Antibody Fv variants against a Bacteroidota carrier domain-containing protein

Target, a carrier domain-containing protein from Bacteroidota: MERKEIMAELEKIFAEALQEEQVTLTDETTAADVEGWDSVSNMIIISEVEKHFGLKLKLREIIRMKNVGALCDLIVEKTNK

Starting Fv, numbered sequentially along each chain: VH: QVQLVQSGAEVKKPGASVKVSCKASGYTFTSLKIHWVRQAPGQGLEWMGYIYPNNGDTSYHQNFKDRVTMTRDTSISTAYMELSRLRSDDTAVYYCARLRIKFSPDPNPGIWGQGTTVTVSS VL: DIVMSQSPSSLSASVGDRVTITCKSSQSFHYLFNNLDFLAWYQQKPGKSPKLLIYWASTRASGVPDRFSGSGSGTDFTLTISSLQPEDFATYYCQQYKSPYTFGQGTKLEIK

This is the structural model for those sequences.
């Protein structure tokens, strides 16, 4: 799955989790840039990413993600096996 | 204590512009969108749009998008709504509001400003 | 836009009555992850700002009396006042908050 396609799917997951019609994401997007992205909604987003892409994220990986680009990189890594 | 305090009543002539302010206190101003909702006399609530103070992003309802401008000044925790080319049917009370419902516990969901009456008459 | 249609437009009732106000949406705004709907109810008294009563279709906001309850899902929602009090004279609005936001046209509740 191409990185561009992964980003598009993340935008859908974020929009639903954050109660928005749509969300535009870039690699540099952080929690401060997106209304409603807090510790609770972050765990909802992570759970949906795991379900949608059929993967598992370790707690260490979750804690170290600083932006959407990092999340996208992890998805690429875990889906290219 | 979370508050949204709006500027005072305005009387305008058709064709003029009005700029209403909304000063936030008691929370981190940049963390939540400020929505603008108006109510004409005897009518219901009409959503106009929002601004996200963190980055200045706006979303305007189609009915207003060519006449409304929403801005903010983060240094004084204040949002602004400017409506241009005023008509008599723009006479209304204009509210700023926080409409976001969080999943996290929120002791102050649904905070509205006191409203600003704008009267447009020739 | 999601159209929110309230009924009735106005209603007269006596203190102690059970009152039901309905809100229908033109499309669903159900939250896929935990069966919540993006639906709120507001109370507005003359000359005052709207006050949030109910959010997530059925969750009462802090300080809202138990006589107010919300129900429904999908496209059909109901606000119920189980025993009407004199201070409940107001106009009630439903609102969806999956952007763009829209309000129902309002239901004016008059007490006999």
């Amino acid at each position: 799955m191409e990185r561009k396609e992964i980003m598009a799917e993340l935008e859908k997951i974020f929009a639903e989790a954050l109660q928005e019609e749509q969300v535009t994401l870039t690699d540099e997007t952080t929690a401060a840039d997106v209304e409603g992205w807090d510790s609770v909604s972050n765990m909802i987003i992570i759970s949906e990413v795991e379900k949608h892409f059929g993967l598992k994220l370790k707690l260490r990986e979750i804690i170290r993600m600083k932006n959407v680009g990092a999340l996208c990189d992890l998805i690429v890594e875990k889906t290219n096996k | 204590q979370v508050q949204l305090v709006q500027s005072g009543a305005e009387v305008k002539k058709p064709g003029a512009s009005v700029k209403v302010s909304c000063k936030a206190s008691g929370y981190t101003f940049t963390s939540l969108k400020i929505h603008w909702v108006r109510q004409a006399p005897g009518q219901g609530l009409e959503w106009m749009g929002y601004i996200y103070p963190n980055n200045g992003d706006t979303s305007y309802h189609q009915n207003f998008k060519d006449r409304v401008t929403m801005t903010r000044d983060t240094s004084i925790s204040t949002a602004y709504m400017e409506l241009s080319r005023l008509r008599s049917d723009d006479t209304a009370v204009y509210y700023c509001a926080r409409l976001r419902i969080k999943f996290s516990p929120d002791p102050n969901p649904g905070i509205w400003g006191q409203g600003t009456t704008v009267t447009v008459s020739s | 836009d999601i159209v929110m249609s309230q009924s009735p437009s106005s209603l007269s009732a006596s203190v102690g009555d059970r009152v039901t106000i309905t809100c229908k949406s033109s499309q669903s705004f159900h939250y896929l992850f935990n069966n919540l709907d993006f639906l709120a109810w507001y109370q507005q008294k003359p000359g005052k700002s709207p006050k949030l009563l109910i959010y997530w279709a059925s969750t009462r906001a802090s300080g809202v009396p138990d006589r107010f309850s919300g129900s429904g899902s999908g496209t059909d929602f109901t606000l119920t006042i189980s025993s009407l009090q004199p201070e409940d004279f107001a106009t009630y609005y439903c609102q969806q908050y999956k952007s763009p936001y829209t309000f129902g046209q309002g239901t004016k509740l008059e007490i006999k």

All structures and outcomes described here were predicted by a model, and none was measured in an experiment.

1. The first mutant carried light-chain Phe38Leu, at a CDR-L1 position that had rested against target Gln19. It was predicted to bind more weakly than the starting design, which remained the current lead. No reliable binding pose emerged, perhaps because leucine could not replace the ring's broad face against the glutamine.

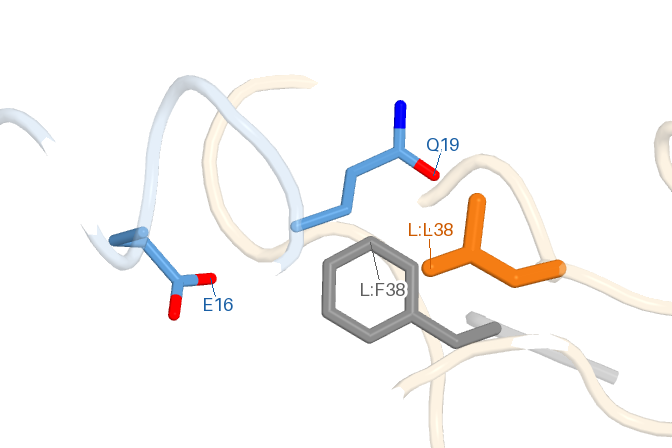
Light-chain Phe38Leu is shown with target Glu16 and Gln19, with the old side chain gray, the new one orange and target residues blue. Here and below, any dashes link polar atoms that lie close in one sampled model; the description keeps to bonds found in a majority of the models.

2. Heavy-chain Leu32Val and Phe103Ala shortened a CDR-H1 residue that touched target Glu35 and a CDR-H3 residue that lay against target Val40 and Ile44. Predicted binding was reduced. The Fv could not be placed with confidence. Lost hydrophobic contact at the ring was a plausible cause, but neither change was tested alone.

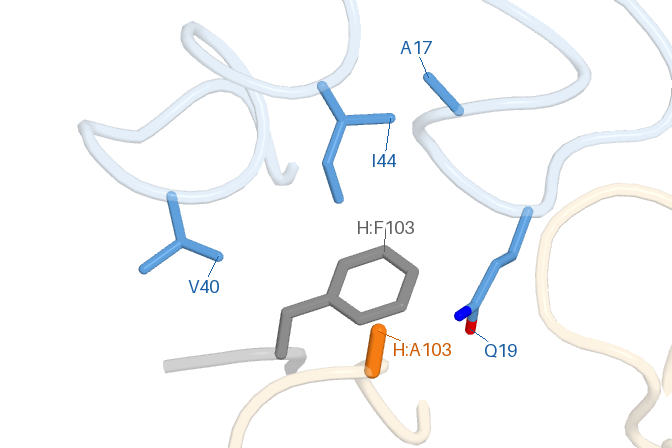
Heavy-chain Phe103Ala is shown with target Ala17, Gln19, Val40 and Ile44.

3. Heavy-chain Lys33Glu reversed a CDR-H1 charge. The lysine had formed salt bridges with target Glu20 and Glu35, plus a backbone hydrogen bond to the latter. The change was predicted to be harmful. It left no dependable pose, probably because a carboxylate now faced acidic side chains.

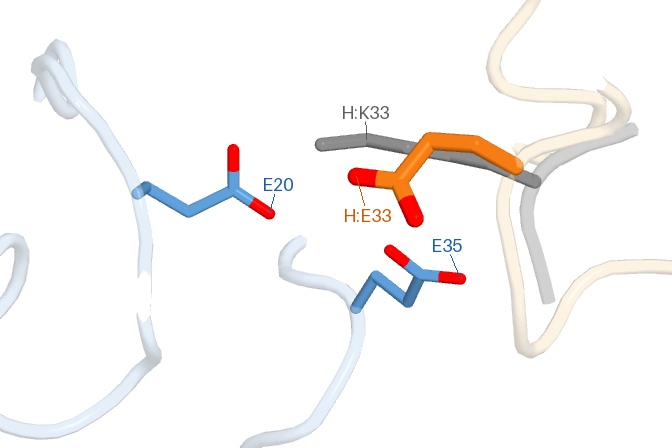
Heavy-chain Lys33Glu is overlaid on the earlier pose, beside target Glu20 and Glu35.

4. Heavy-chain Ile101Thr altered a CDR-H3 residue with no consistent target contact. This mutant was a poorer predicted binder. Its placement was uncertain, and the contacts offered no explanation, although isoleucine may have supported the loop's shape.

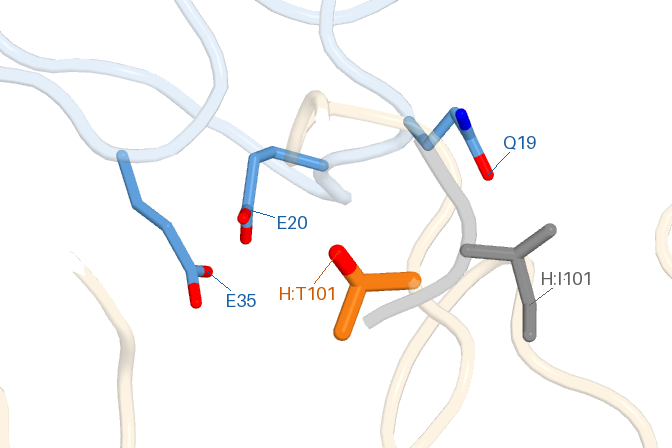
Heavy-chain Ile101Thr is overlaid on the earlier pose, with target Gln19, Glu20 and Glu35.

5. Heavy-chain Ser31Asn was paired with heavy-chain Arg100Lys. The serine had grazed target Glu35, while the arginine had hydrogen-bonded to the target's Leu18 backbone, formed a salt bridge with its Glu20 and touched its Glu35. Predicted binding was essentially unchanged, and the current lead was kept. Both replacements reproduced the old contacts, suggesting that either long, positive side chain suited heavy-chain position 100.

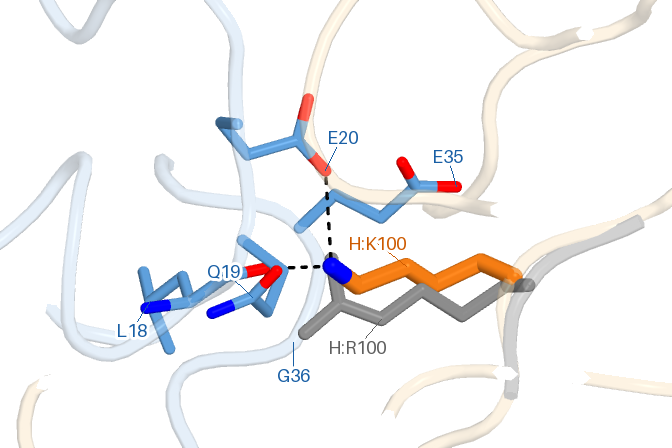
Heavy-chain Arg100Lys is shown with target Leu18, Glu20 and Glu35.

6. Heavy-chain Asn55Trp and Ser104Lys enlarged, respectively, a residue that brushed target Asp33 and one that hydrogen-bonded to target Asp38. The mutant was predicted to bind more weakly. No trustworthy pose was found. Either bulky replacement might have crowded the interface, despite lysine's potential attraction to aspartate.

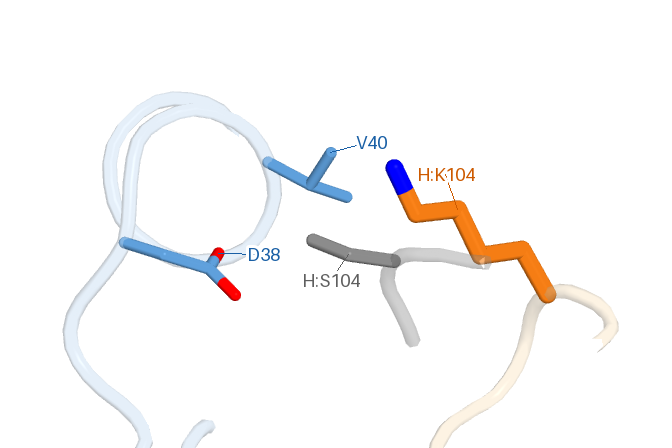
Heavy-chain Ser104Lys is overlaid on the earlier pose, near target Asp38 and Val40.

7. Heavy-chain Tyr52Arg came with light-chain Trp56Gln. The CDR-H2 tyrosine had hydrogen-bonded to the target's Ala32 backbone and lain along its Asp33, Val34 and Glu35, whereas the CDR-L2 tryptophan had no persistent target contact. Together the changes were predicted to be harmful. The binding arrangement became uncertain, possibly through loss of the tyrosine's fit, though a structural role for the tryptophan could not be excluded.

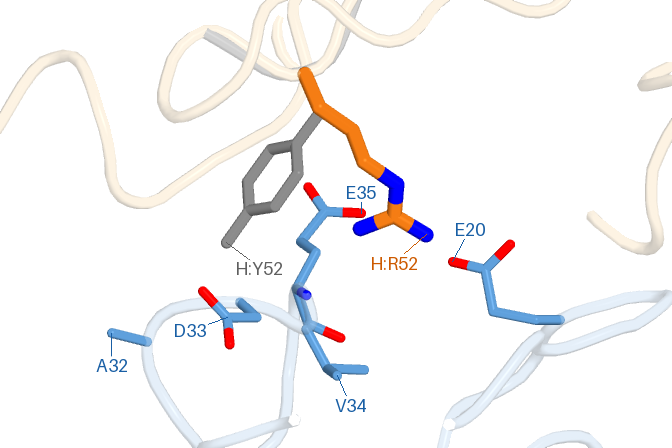
Heavy-chain Tyr52Arg is overlaid on the earlier pose, with target Glu20 and Ala32 through Glu35.

8. Heavy-chain Leu32His replaced the leucine resting against target Glu35. Predicted binding was improved, and this mutant became the current lead. Histidine only skimmed that glutamate, but contacts shifted elsewhere. Heavy-chain Tyr52 hydrogen-bonded to the target backbone at Asp33 and Val34 instead of Ala32, heavy-chain Phe103 reached target Leu18, and light-chain Leu32 left target Glu16. The benefit may therefore have come indirectly, from a resettling of the loops.

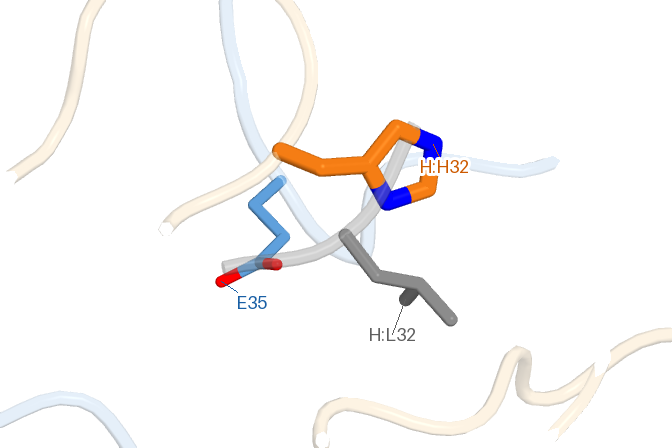
Heavy-chain Leu32His is shown beside target Glu35.

9. Heavy-chain Ser31Lys added a positive charge where serine had lightly touched target Ala32 and Glu35. The change was predicted to be harmless but offered no advantage, so it was not retained. Lysine made the same marginal contacts, probably too peripheral for its charge to help. Heavy-chain Phe103 lost contact with target Leu18, and heavy-chain Ser104 lost a hydrogen bond to the target's Val40 backbone, at no evident cost.

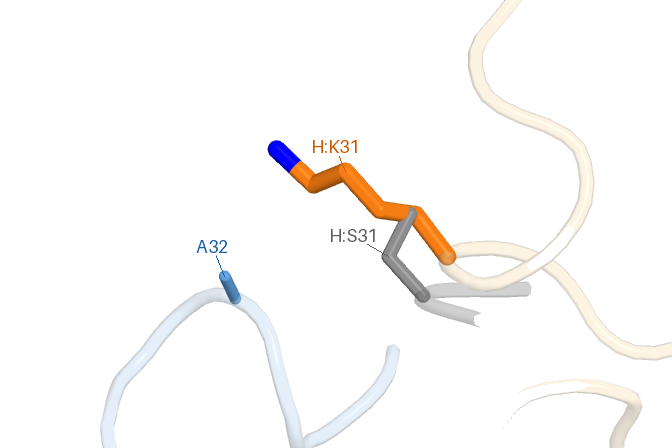
Heavy-chain Ser31Lys is shown beside target Ala32.

10. Heavy-chain Phe103Arg replaced a ring that sat among target Leu18, Gly36, Asp38, Val40 and Ser41, on a residue whose backbone hydrogen-bonded to that aspartate. The result was a far poorer predicted binder. No convincing pose remained, and the likely difficulty was burying a charge against a partly hydrophobic patch.

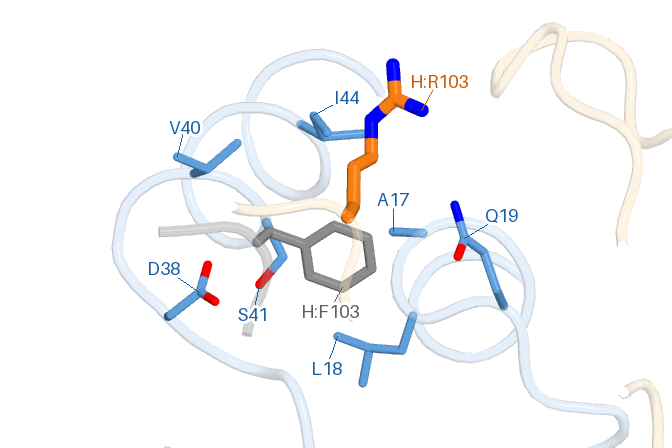
Heavy-chain Phe103Arg is shown with target Leu18, Asp38, Val40 and Ser41.

11. Heavy-chain Phe103Leu exchanged the same ring, in the same patch, for a smaller hydrophobic group. Predicted binding was about the same, and the current lead kept phenylalanine. Leucine preserved the backbone hydrogen bond to target Asp38 and contact with target Val40 and Ser41, while light-chain Lys98 lost a hydrogen bond to target Gln19. Nonpolar bulk apparently mattered more here than aromaticity.

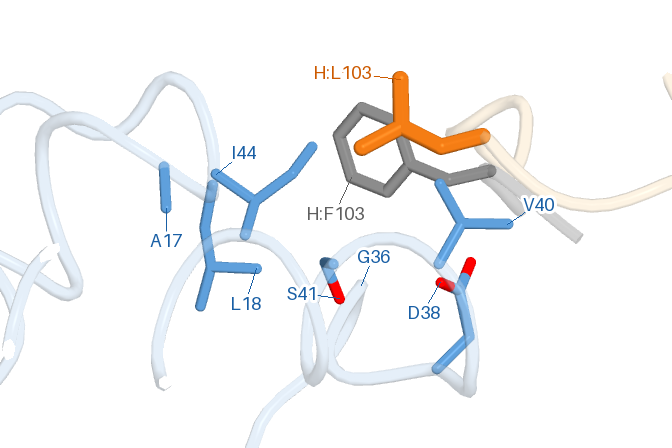
Heavy-chain Phe103Leu is shown with target Leu18, Asp38, Val40 and Ser41.

12. Heavy-chain Ser104Gly was combined with light-chain Leu32Lys. The serine had hydrogen-bonded to the target's Asp38, Ser39 and Val40 backbone, while the leucine no longer had a stable target contact. This mutant was predicted to bind much more tightly and became the current lead. Lysine formed a salt bridge with target Glu16, and glycine kept only a backbone hydrogen bond to target Asp38. Heavy-chain Arg100 gained a salt bridge with target Glu35, and heavy-chain Asn54 lost its hydrogen bond to target Asp33. New charge pairing plausibly outweighed the losses, though this mutant alone could not separate the changes.

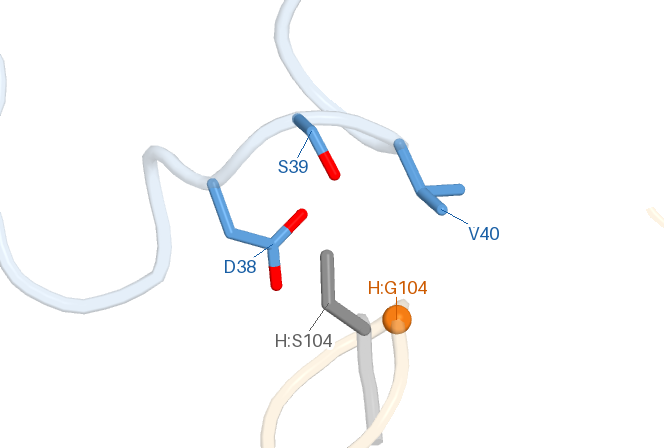
Heavy-chain Ser104Gly is shown with target Asp38, Ser39 and Val40.

13. Heavy-chain Phe103Thr and light-chain Tyr31Phe were made together. The phenylalanine had covered the patch around target Leu18 and Val40, and the tyrosine had hydrogen-bonded to the target's Ala17 backbone and touched its Ile44. Predicted binding was greatly reduced. Threonine reached only target Val40, while the new phenylalanine met target Ala17 and Gln19 without the hydrogen bond. Also lost were the heavy-chain Arg100 salt bridge to target Glu35, the heavy-chain Gly104 bond to target Asp38 and the light-chain Lys98 contact with target Gln19. Reduced hydrophobic bulk, the missing tyrosine hydroxyl or both could have been responsible.

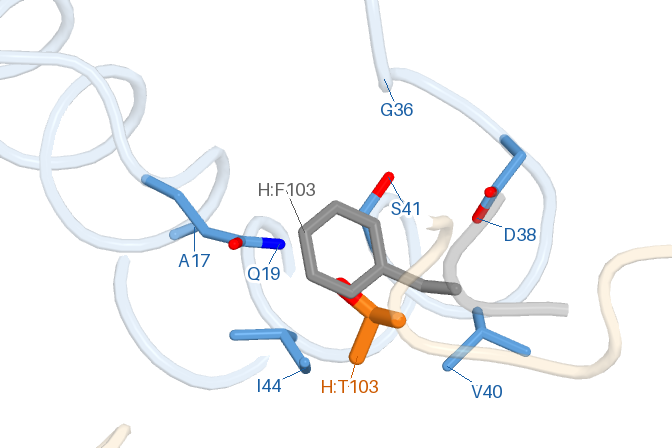
Heavy-chain Phe103Thr is shown with target Gly36, Asp38, Val40 and Ser41.

14. Heavy-chain His32Lys and Lys102Val altered residues that made glancing contact with target Glu35 and Asp38, respectively. The pair was predicted to be harmful. The new lysine lay against target Glu35 without a salt bridge, valine grazed target Gly36 and Asp38, and heavy-chain Arg100 lost its salt bridge to that glutamate. Lysine may have disturbed this pairing, or valine may have removed useful charge near the aspartate.

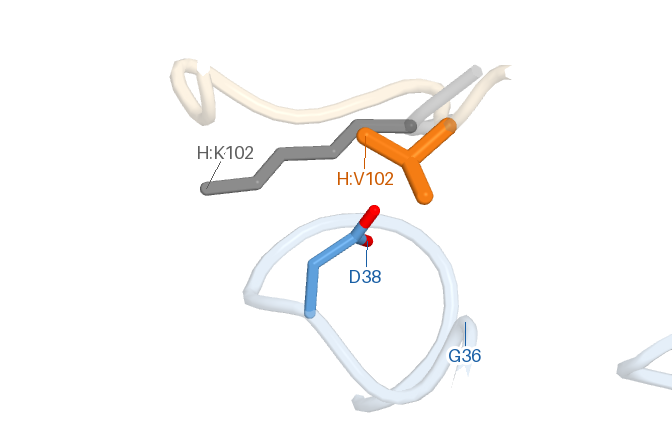
Heavy-chain Lys102Val is shown with target Gly36 and Asp38.

15. Heavy-chain Gly104Ser put serine back where glycine had offered only a backbone hydrogen bond to target Asp38. The change was predicted to be helpful, and the mutant became the current lead. Serine regained its hydrogen bonds to the target's Asp38, Ser39 and Val40 backbone, which probably outweighed losing the salt bridge between heavy-chain Arg100 and target Glu35. The gain in mutant 12 could thus be attributed to light-chain Leu32Lys.

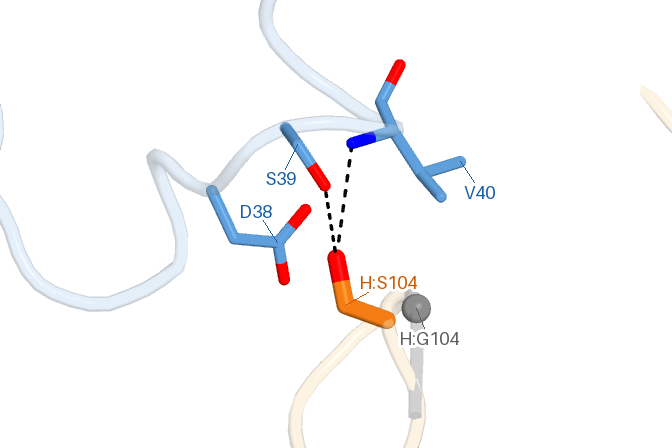
Heavy-chain Gly104Ser is shown with target Asp38, Ser39 and Val40.

Mutant 15 was the best overall, differing from the starting design by heavy-chain Leu32His and light-chain Leu32Lys. It was a far better predicted binder than the start, and its interface was modelled with moderate confidence.

Final sequence: VH: QVQLVQSGAEVKKPGASVKVSCKASGYTFTSHKIHWVRQAPGQGLEWMGYIYPNNGDTSYHQNFKDRVTMTRDTSISTAYMELSRLRSDDTAVYYCARLRIKFSPDPNPGIWGQGTTVTVSS VL: DIVMSQSPSSLSASVGDRVTITCKSSQSFHYKFNNLDFLAWYQQKPGKSPKLLIYWASTRASGVPDRFSGSGSGTDFTLTISSLQPEDFATYYCQQYKSPYTFGQGTKLEIK

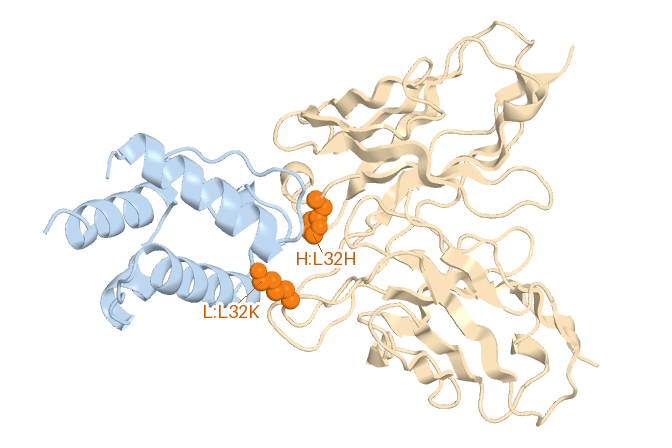
The final complex is shown with the target pale blue, the binder pale orange and side chains differing from the start as orange spheres.

The predictions favored positive side chains placed directly opposite the target's glutamates: heavy-chain Lys33 at target Glu20 and Glu35, arginine or lysine at heavy-chain position 100 facing target Glu20, and light-chain Lys32 at target Glu16. They also favored phenylalanine or leucine at heavy-chain position 103 against target Val40, serine's small hydroxyl-bearing side chain at heavy-chain position 104 beside target Asp38, and histidine at heavy-chain position 32. Light-chain Phe38 and heavy-chain Ile101 appeared worth keeping, as did heavy-chain Tyr52 and light-chain Tyr31, although these backbone-binding tyrosines were changed only in combinations. The clearest things to avoid were a negative charge at heavy-chain position 33 and arginine at heavy-chain position 103, while extra positive charge on the rim, at heavy-chain position 31, brought no predicted benefit.